The surface that this nanobody covers on its target, a dirigent protein from flowering plants, is a patch of mostly hydrophobic strand and loop residues beside a short polar helix. All structures and binding outcomes here are predictions from modeling, not measurements.

Target sequence: MAPFKTSFTILAAFFSLTFLTTIKSETLFARELSAPDQFGLKTEKMTHLRFYLHDIVTAQHPTAVPVAQAATTNTSSTSFGLVLVIDDPLTVGPDLNSTLVGRAQGMFVMSSQSEVSLTMMMNLVFTEGAYKGSTLSVLAQNLVLKNPRELAIVGGTGVFRFARGYIQLRTHTINMTTLNAIVKYDAYALHY

Starting nanobody: QVQLVESGGGMVQPGGSLRLSCAASGFFNPFSTPSWVRRAPGKGPEWVSTISMLGGTTDYADSVKGRFTISRDNAKNTLYLQMNSLKPEDTALYYCAKRTFIPGGLKDYWGQGTQVTVSS

Folding the sequences together gives this model.
């Protein structure tokens, strides 16, 4: 009777398929791709985004929080050594009540002993329209007292995958009593 | 250590003028605002004037608008208050103050004050 041969043949095929699946998985850790248009690398485009960032430091729920400083930060003319964590709203207009378009999330570090300069490490996270769920990544120097000043865009996600570019910043207002600030952003993202 | 040192106070007749000065290390940085605050005899502190660190914008209490001018010299890290058309009600101890954003929130630093006396 052939049930033993049939059972052995089926078991061998299953074993071979399992073995091939395991080898294929390990050998597929990395491979070079030869057709870049399959991954959205066809035609580059430039997207201009304009929005206002709100640093809210005096509120029941501040959006910018200092978390560390050096022993000498309080006597530094540049606030050298101050570290902030931010979760700042991004709006269409300078009024906080205008349409929310996203949030800036990350860290600001006062990183110069000789001038007022931030190192900014943040994601611009978009929550509206065609860019909802996409991000732009920023690692940049911000020379805070210059108007305008320029930040580098070093990457992105979603619609902005492979993004690079720059952002022009202009301080819109700063409240001298609360230290709350509004900064106009003009971002120029090159992407596919 | 933050230290604020006021100077320029004194006695003056009504209608006279004085110029107050205040110097401090790190006084003009982006996370602090310099201000003048006064305390009249028997009264609590009254905000007088503030100057923006970034934009050169100034603000004044209604009681001093048009008579007092706040200014700064970034090279000298010095804050000024030009007080003109002085009145007896301007008699007070004038403090230089610095509000700074630090871990844990906003912190105010104060000088020792300089006395201004306006009397006939």
């Amino acid at each position: 009777m052939a049930p033993f041969k049939t059972s052995f043949t089926i078991l061998a095929a299953f074993f071979s398929l399992t073995f091939l699946t395991t080898i294929k998985s390990e050998t597929l850790f990395a491979r070079e791709l030869s057709a870049p248009d399959q991954f959205g690398l066809k035609t580059e485009k430039m997207t201009h985004l304009r929005f206002y960032l709100h640093d809210i430091v005096t509120a029941q729920h501040p959006t910018a929080v200092p978390v560390a400083q050096a022993a000498t930060t309080n006597t530094s003319s540049t606030s050298f050594g101050l570290v902030l964590v931010i979760d700042d709203p991004l709006t269409v207009g300078p009024d906080l009540n205008s349409t929310l378009v996203g949030r800036a999330q990350g860290m600001f570090v006062m990183s110069s002993q000789s001038e007022v300069s931030l190192t900014m490490m943040m994601n611009l996270v978009f929550t509206e329209g065609a860019y909802k769920g996409s991000t732009l990544s920023v690692l940049a120097q911000n020379l805070v007292l210059k108007n305008p000043r320029e930040l580098a865009i070093v990457g992105g996600t979603g619609v902005f995958r492979f993004a690079r570019g720059y952002i022009q910043l202009r301080t819109h207002t700063i409240n001298m009593t609360t230290l709350n600030a509004i900064v106009k952003y003009d971002a120029y993202a090159l992407h596919y | 250590q933050v230290q604020l040192v006021e100077s320029g106070g004194g006695m003056v007749q009504p209608g006279g003028s004085l110029r107050l000065s205040c110097a401090a290390s790190g006084f003009f940085n982006p996370f602090s605002t310099p201000s003048w605050v006064r305390r009249a005899p028997g009264k609590g502190p009254e905000w007088v004037s503030t100057i923006s660190m970034l934009g050169g914008t100034t603000d004044y209490a209604d009681s001093v608008k048009g008579r007092f001018t706040i200014s700064r010299d970034n090279a000298k890290n010095t804050l000024y208050l030009q007080m003109n058309s002085l009145k007896p009600e301007d008699t007070a101890l004038y403090y230089c103050a610095k509000r700074t954003f630090i871990p844990g929130g906003l912190k105010d630093y104060w000088g020792q004050g300089t006395q201004v006396t306006v009397s006939s």

Residues are numbered sequentially along each chain, not by an antibody scheme. In the binder's CDR1 loop, Asn29 hydrogen-bonds to target Ser79 and the Ser76 backbone, while Pro30 and Phe31 meet hydrophobic side chains. CDR2 gathers around target Met176, and CDR3 covers target Val57, Thr58 and Pro66 through Gln69. Each mutant is made from the current lead, the best design so far.

## Mutant 1: L54P/D59N

In the L54P/D59N mutant, predicted recognition of the target is intact. Binder position 54 gives up its packing against target Leu145, and position 59 its faint contact with target Met176. New contacts, including a backbone hydrogen bond from binder Gly104 to target Pro66, may compensate. The starting design remains the lead.

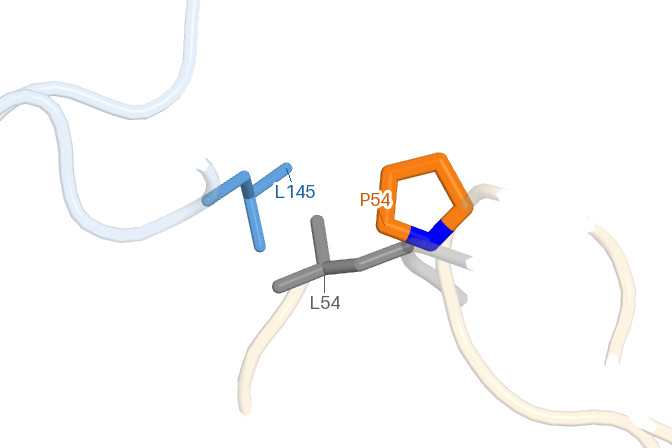
L54P near target Leu145, with the old binder overlaid on the new pose, the old side chain gray, the new one orange and the target blue. In every panel, a dashed line is a polar contact in that particular model; the text counts only contacts that most of the models share.

## Mutant 2: G26Y

The modeled interface of G26Y is likely equal to that of the current lead. Tyrosine rests against target Asn74 and Thr75, where glycine only skimmed the surface. Binder Asn29, however, loses its contacts with target Ser76 and Ser77, perhaps canceling any benefit. Gly26 stays.

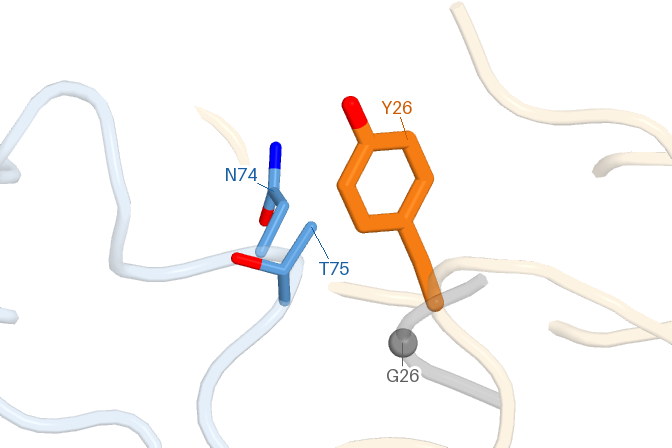
G26Y beside target Asn74 and Thr75, with the old binder overlaid on the new pose.

## Mutant 3: F101S

F101S brings a predicted loss of affinity. Binder Phe101 lies against target Val57 and Pro66, and a small polar serine probably cannot cover these nonpolar surfaces. The mutant cannot be placed reliably, so its contacts are unknown. It is set aside.

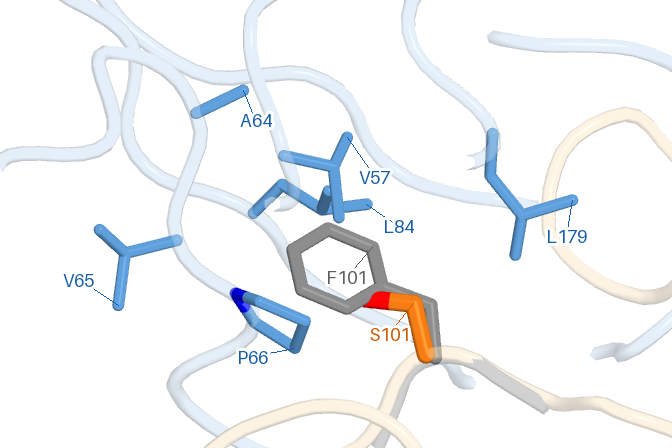
F101S among target Val57, Pro66, Leu84 and Leu179.

## Mutant 4: T57I

With T57I, recognition is predicted to hold steady. Binder Thr57 sits against target Met176, which isoleucine only grazes despite being more hydrophobic. This contact seems to matter little, and threonine stays.

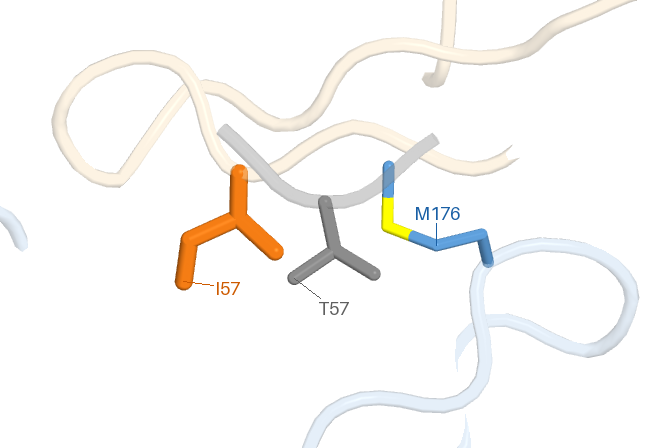
T57I next to target Met176.

## Mutant 5: F31S/T50R

The computed interface of F31S/T50R is likely worse than the current lead's. Binder Phe31 had covered target Leu82, Leu84 and Met110, and binder Thr50 had met target Met176; the mutant has no trustworthy placement. Losing the ring or putting a bulky charge beside methionine could each be responsible. Neither mutation is kept.

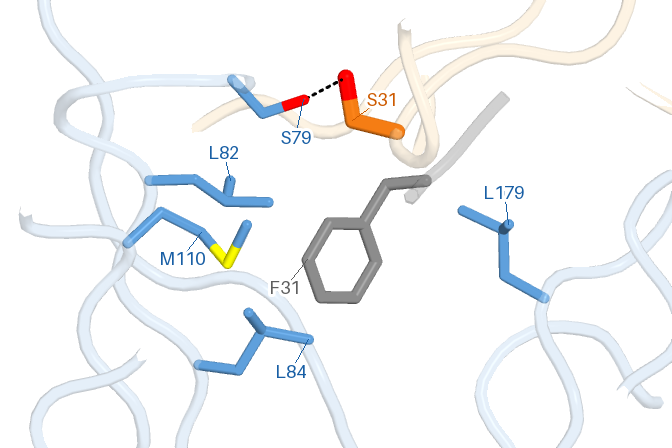
F31S facing target Leu82, Leu84 and Met110.

## Mutant 6: T58Y

T58Y leaves predicted affinity about level. Binder Thr58 only brushes target Met176, and tyrosine finds no lasting partner, as expected at the edge of an interface. The lead is unchanged.

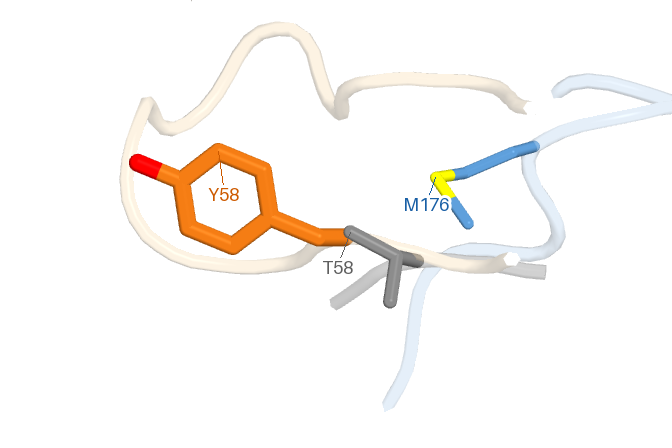
T58Y near target Met176.

## Mutant 7: F31L/P103V

In F31L/P103V, modeled recognition is preserved. Binder Leu31 keeps target Leu82 but no longer reaches Leu84 or Met110. Binder Val103 loses target Val67 but adds a hydrogen bond from its backbone to target Gln69. A loss at one site may balance a gain at the other, and the pair is not carried forward.

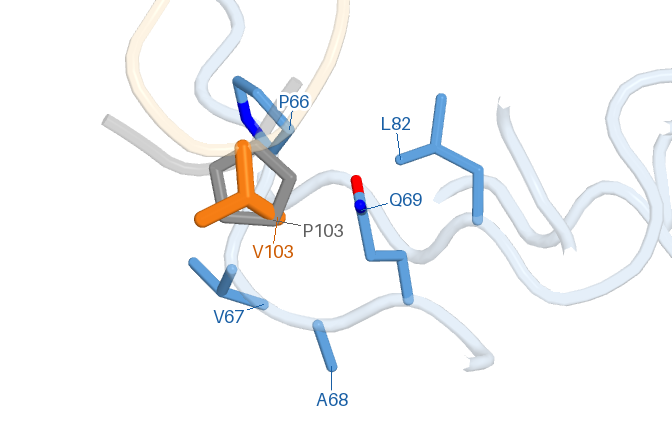
P103V along target Pro66, Val67, Ala68 and Gln69.

## Mutant 8: F101L

The modeled interface of F101L is likely better than that of the current lead. Leucine meets the same target residues as phenylalanine, Val57 and Pro66, while binder Leu54 picks up target Ile174. The contacts barely explain the gain, though a smaller, more flexible hydrophobic side chain may fit more comfortably. F101L becomes the current lead.

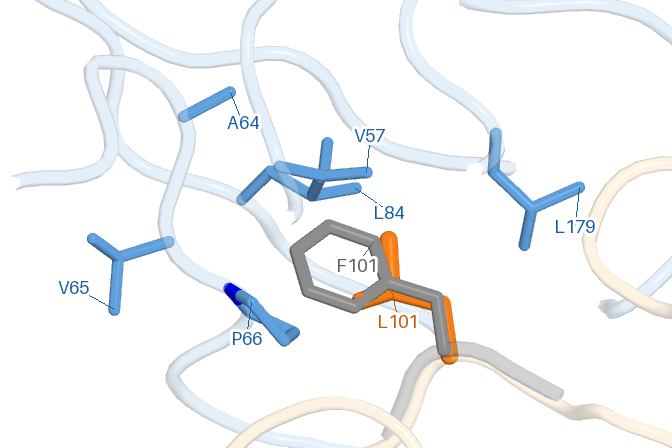
F101L among target Val57, Pro66, Leu84 and Leu179.

## Mutant 9: R99S

R99S gives predicted affinity on a par with the current lead. Binder Arg99 hydrogen-bonds to the backbone of target Thr177, and serine makes no stable contact. The bond may be worth little because water can replace it. Arg99 stays.

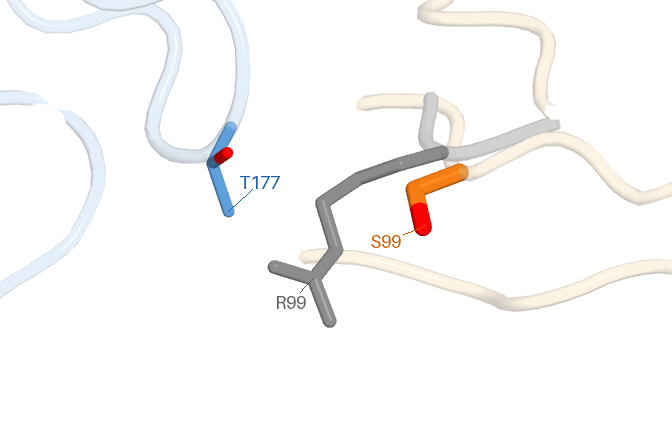
R99S beside target Thr177.

## Mutant 10: P30W

In P30W, predicted recognition is poorer. Binder Pro30 touches target Thr78, Ser79 and Val116. Tryptophan spreads across target Met110, Val116, Val144, Leu145 and Ile174, and its backbone hydrogen-bonds to Ser79, while binder Leu54 loses target Ile174. Broader contact does not help, perhaps because proline's compact, rigid ring shapes CDR1. Proline is retained.

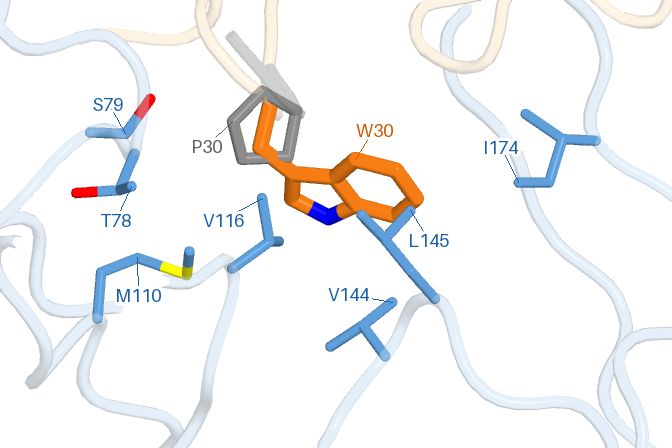
P30W with target Ser79, Met110, Val116, Val144, Leu145 and Ile174.

## Mutant 11: M53I

The computed interface of M53I likely matches the current lead's. Binder Met53 makes only glancing contact with target Ser77, Val116 and Leu145, so little seems lost when isoleucine makes none that persists. The mutation is dropped.

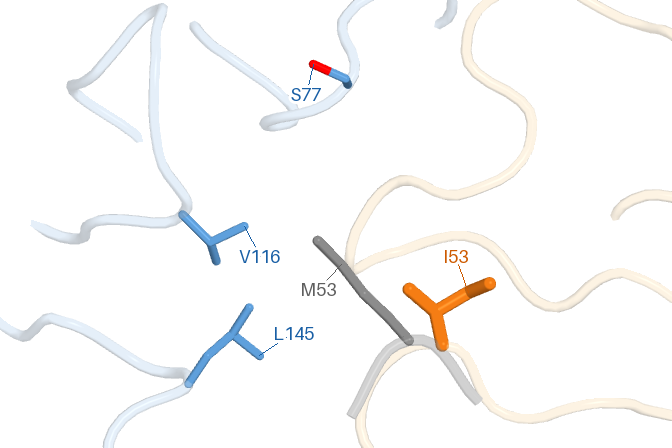
M53I near target Ser77, Val116 and Leu145.

## Mutant 12: L106I

L106I yields no clear change in predicted affinity. Binder Leu106 leans on target Thr58 and Leu179, whereas isoleucine just reaches Thr58. The looser fit may be tolerated because the side chain keeps its size and hydrophobicity. Leucine stays.

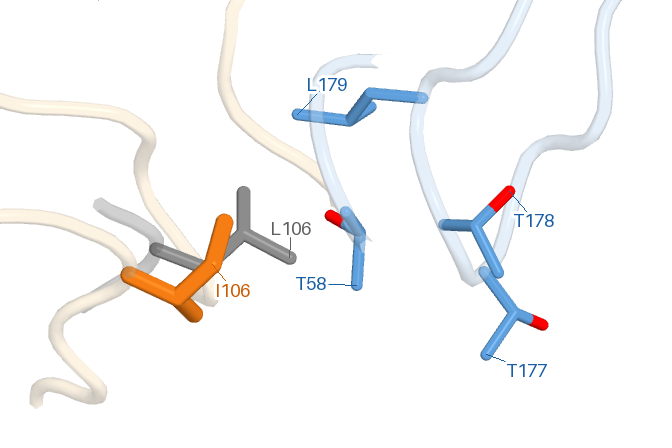
L106I with target Thr58, Thr177, Thr178 and Leu179.

## Mutant 13: G105M

With G105M, recognition is predicted to weaken. Neither residue at binder position 105 holds a contact with the target, so direct contacts do not explain this. Glycine may allow a CDR3 backbone shape that methionine disfavors, and it is retained.

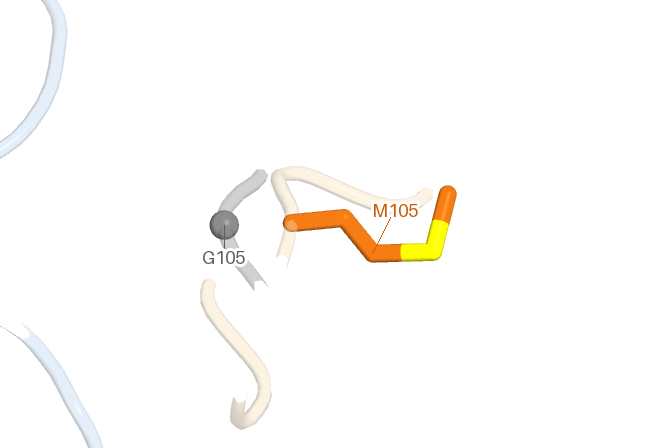
G105M, with no target residue close enough to be drawn.

## Mutant 14: F31Y

The modeled interface of F31Y is likely better than the current lead's. Tyrosine keeps the ring's contacts with target Leu82, Leu84 and Met110, adds Val57, and hydrogen-bonds to Asp55. Its hydroxyl plausibly satisfies this acidic group at no cost in hydrophobic coverage. Nearby, binder Ser25 gains a hydrogen bond to the backbone of target Thr75, while binder Asn29 loses its bond to target Ser76. F31Y joins F101L in the lead.

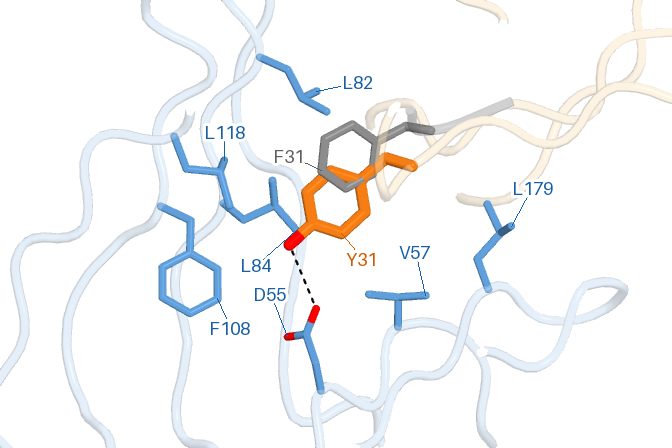
F31Y among target Asp55, Val57, Leu82 and Leu84.

## Mutant 15: L106T

L106T lowers predicted affinity. Binder Leu106 now rests on target Thr58, Thr178 and Leu179, and threonine holds none of them. Since isoleucine shed contacts without penalty in the previous lead, threonine's smaller size and polarity are the likelier cause. Leu106 remains.

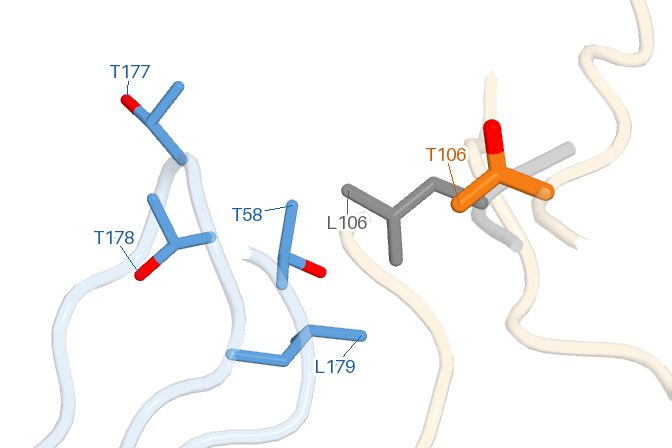
L106T with target Thr58, Thr177, Thr178 and Leu179.

## Mutant 16: I102E/P103V

In I102E/P103V, predicted recognition is better. Binder Ile102 had pressed against target Gln69, while glutamate only skirts that area. Binder Val103 keeps proline's contacts with target Pro66, Ala68 and Gln69, adds Val67, and hydrogen-bonds through its backbone to Gln69. Unlike proline, valine has a backbone NH to donate, which may help, but neither mutation is tested alone, so neither can take the credit. Both enter the lead.

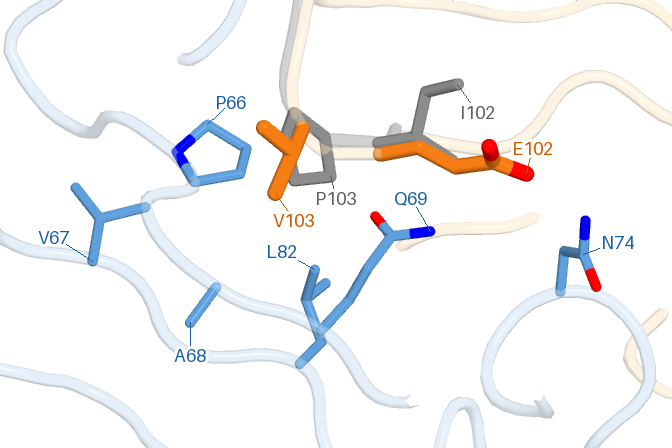
I102E/P103V beside target Pro66 through Gln69, Asn74 and Leu82.

## Mutant 17: N29L

The computed interface of N29L is likely far worse than that of the current lead. Binder Asn29 hydrogen-bonds to target Ser79 and touches Val116. Leucine is similar in size but lacks the amide, which suggests that this polar contact anchors CDR1, although the mutant has no dependable pose to confirm it. Asparagine stays.

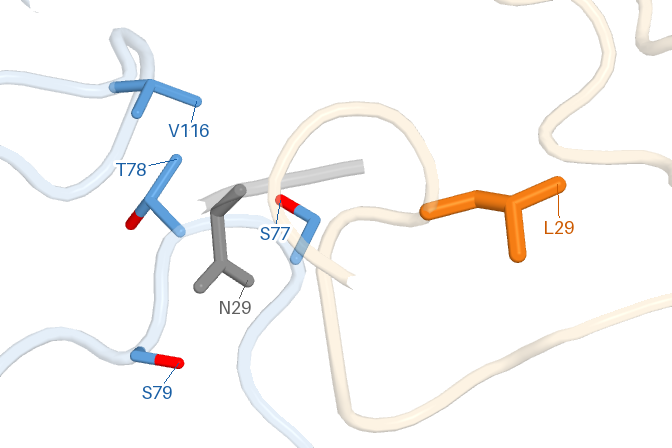
N29L overlaid on the earlier design's pose, near target Ser77, Thr78, Ser79 and Val116.

## Mutant 18: F28Y/P30D

F28Y/P30D causes a large predicted loss of affinity. Binder position 28 hardly meets the target with either ring. Binder Pro30 nestles against target Met110, Val116 and Val144, of which aspartate keeps only Val144. A charge on this hydrophobic patch is the likelier culprit, though the two mutations are not separated. Neither is kept.

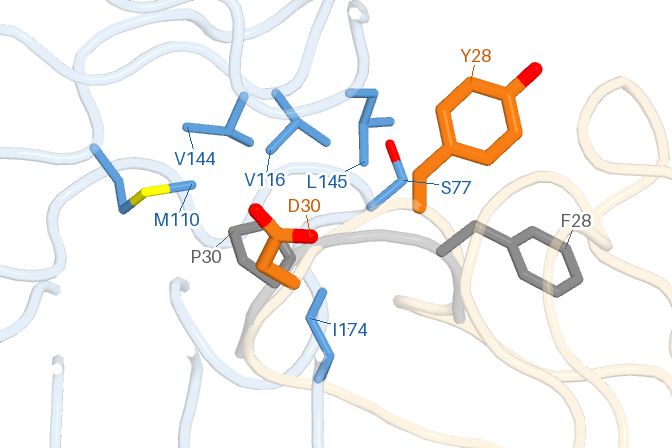
F28Y/P30D near target Ser77, Met110, Val116, Val144 and Leu145.

## The final design and what the target wants

The best design is F31Y/F101L/I102E/P103V. It is predicted to bind far better than the start, with moderate confidence in the modeled interface.

Final sequence: QVQLVESGGGMVQPGGSLRLSCAASGFFNPYSTPSWVRRAPGKGPEWVSTISMLGGTTDYADSVKGRFTISRDNAKNTLYLQMNSLKPEDTALYYCAKRTLEVGGLKDYWGQGTQVTVSS

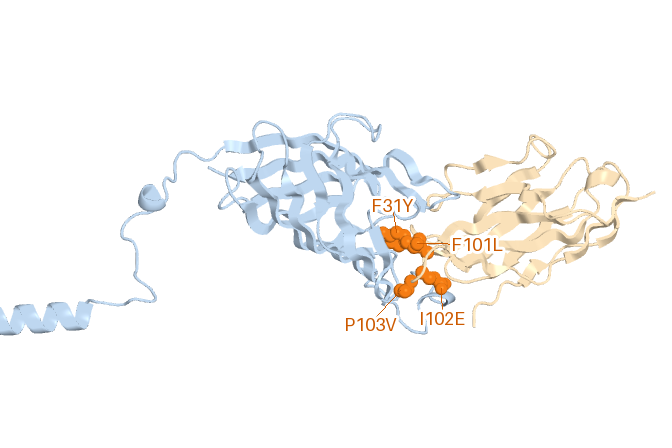
The final complex, with the target pale blue, the binder pale orange and side chains that differ from the start as orange spheres.

In CDR1, the predictions favor asparagine at 29 to bond with target Ser79, a compact proline at 30 against target Met110, Val116 and Val144, and tyrosine at 31 to cover target Leu82 and Leu84 while reaching Asp55. In CDR3, they favor leucine at 101 against target Val57 and Pro66, glycine at 105, and a leucine-sized hydrophobic residue at 106 near target Thr58 and Leu179. Binder Glu102 and Val103 are favored as a pair, with the valine backbone bonding to target Gln69.

Binder positions 26, 53, 54, 57, 58, 59 and 99 tolerate the substitutions tried, without benefit. The predictions argue against small polar residues at 101 or 106, leucine at 29, methionine at 105, the F31S/T50R pair, and bulk or, probably, charge at 30.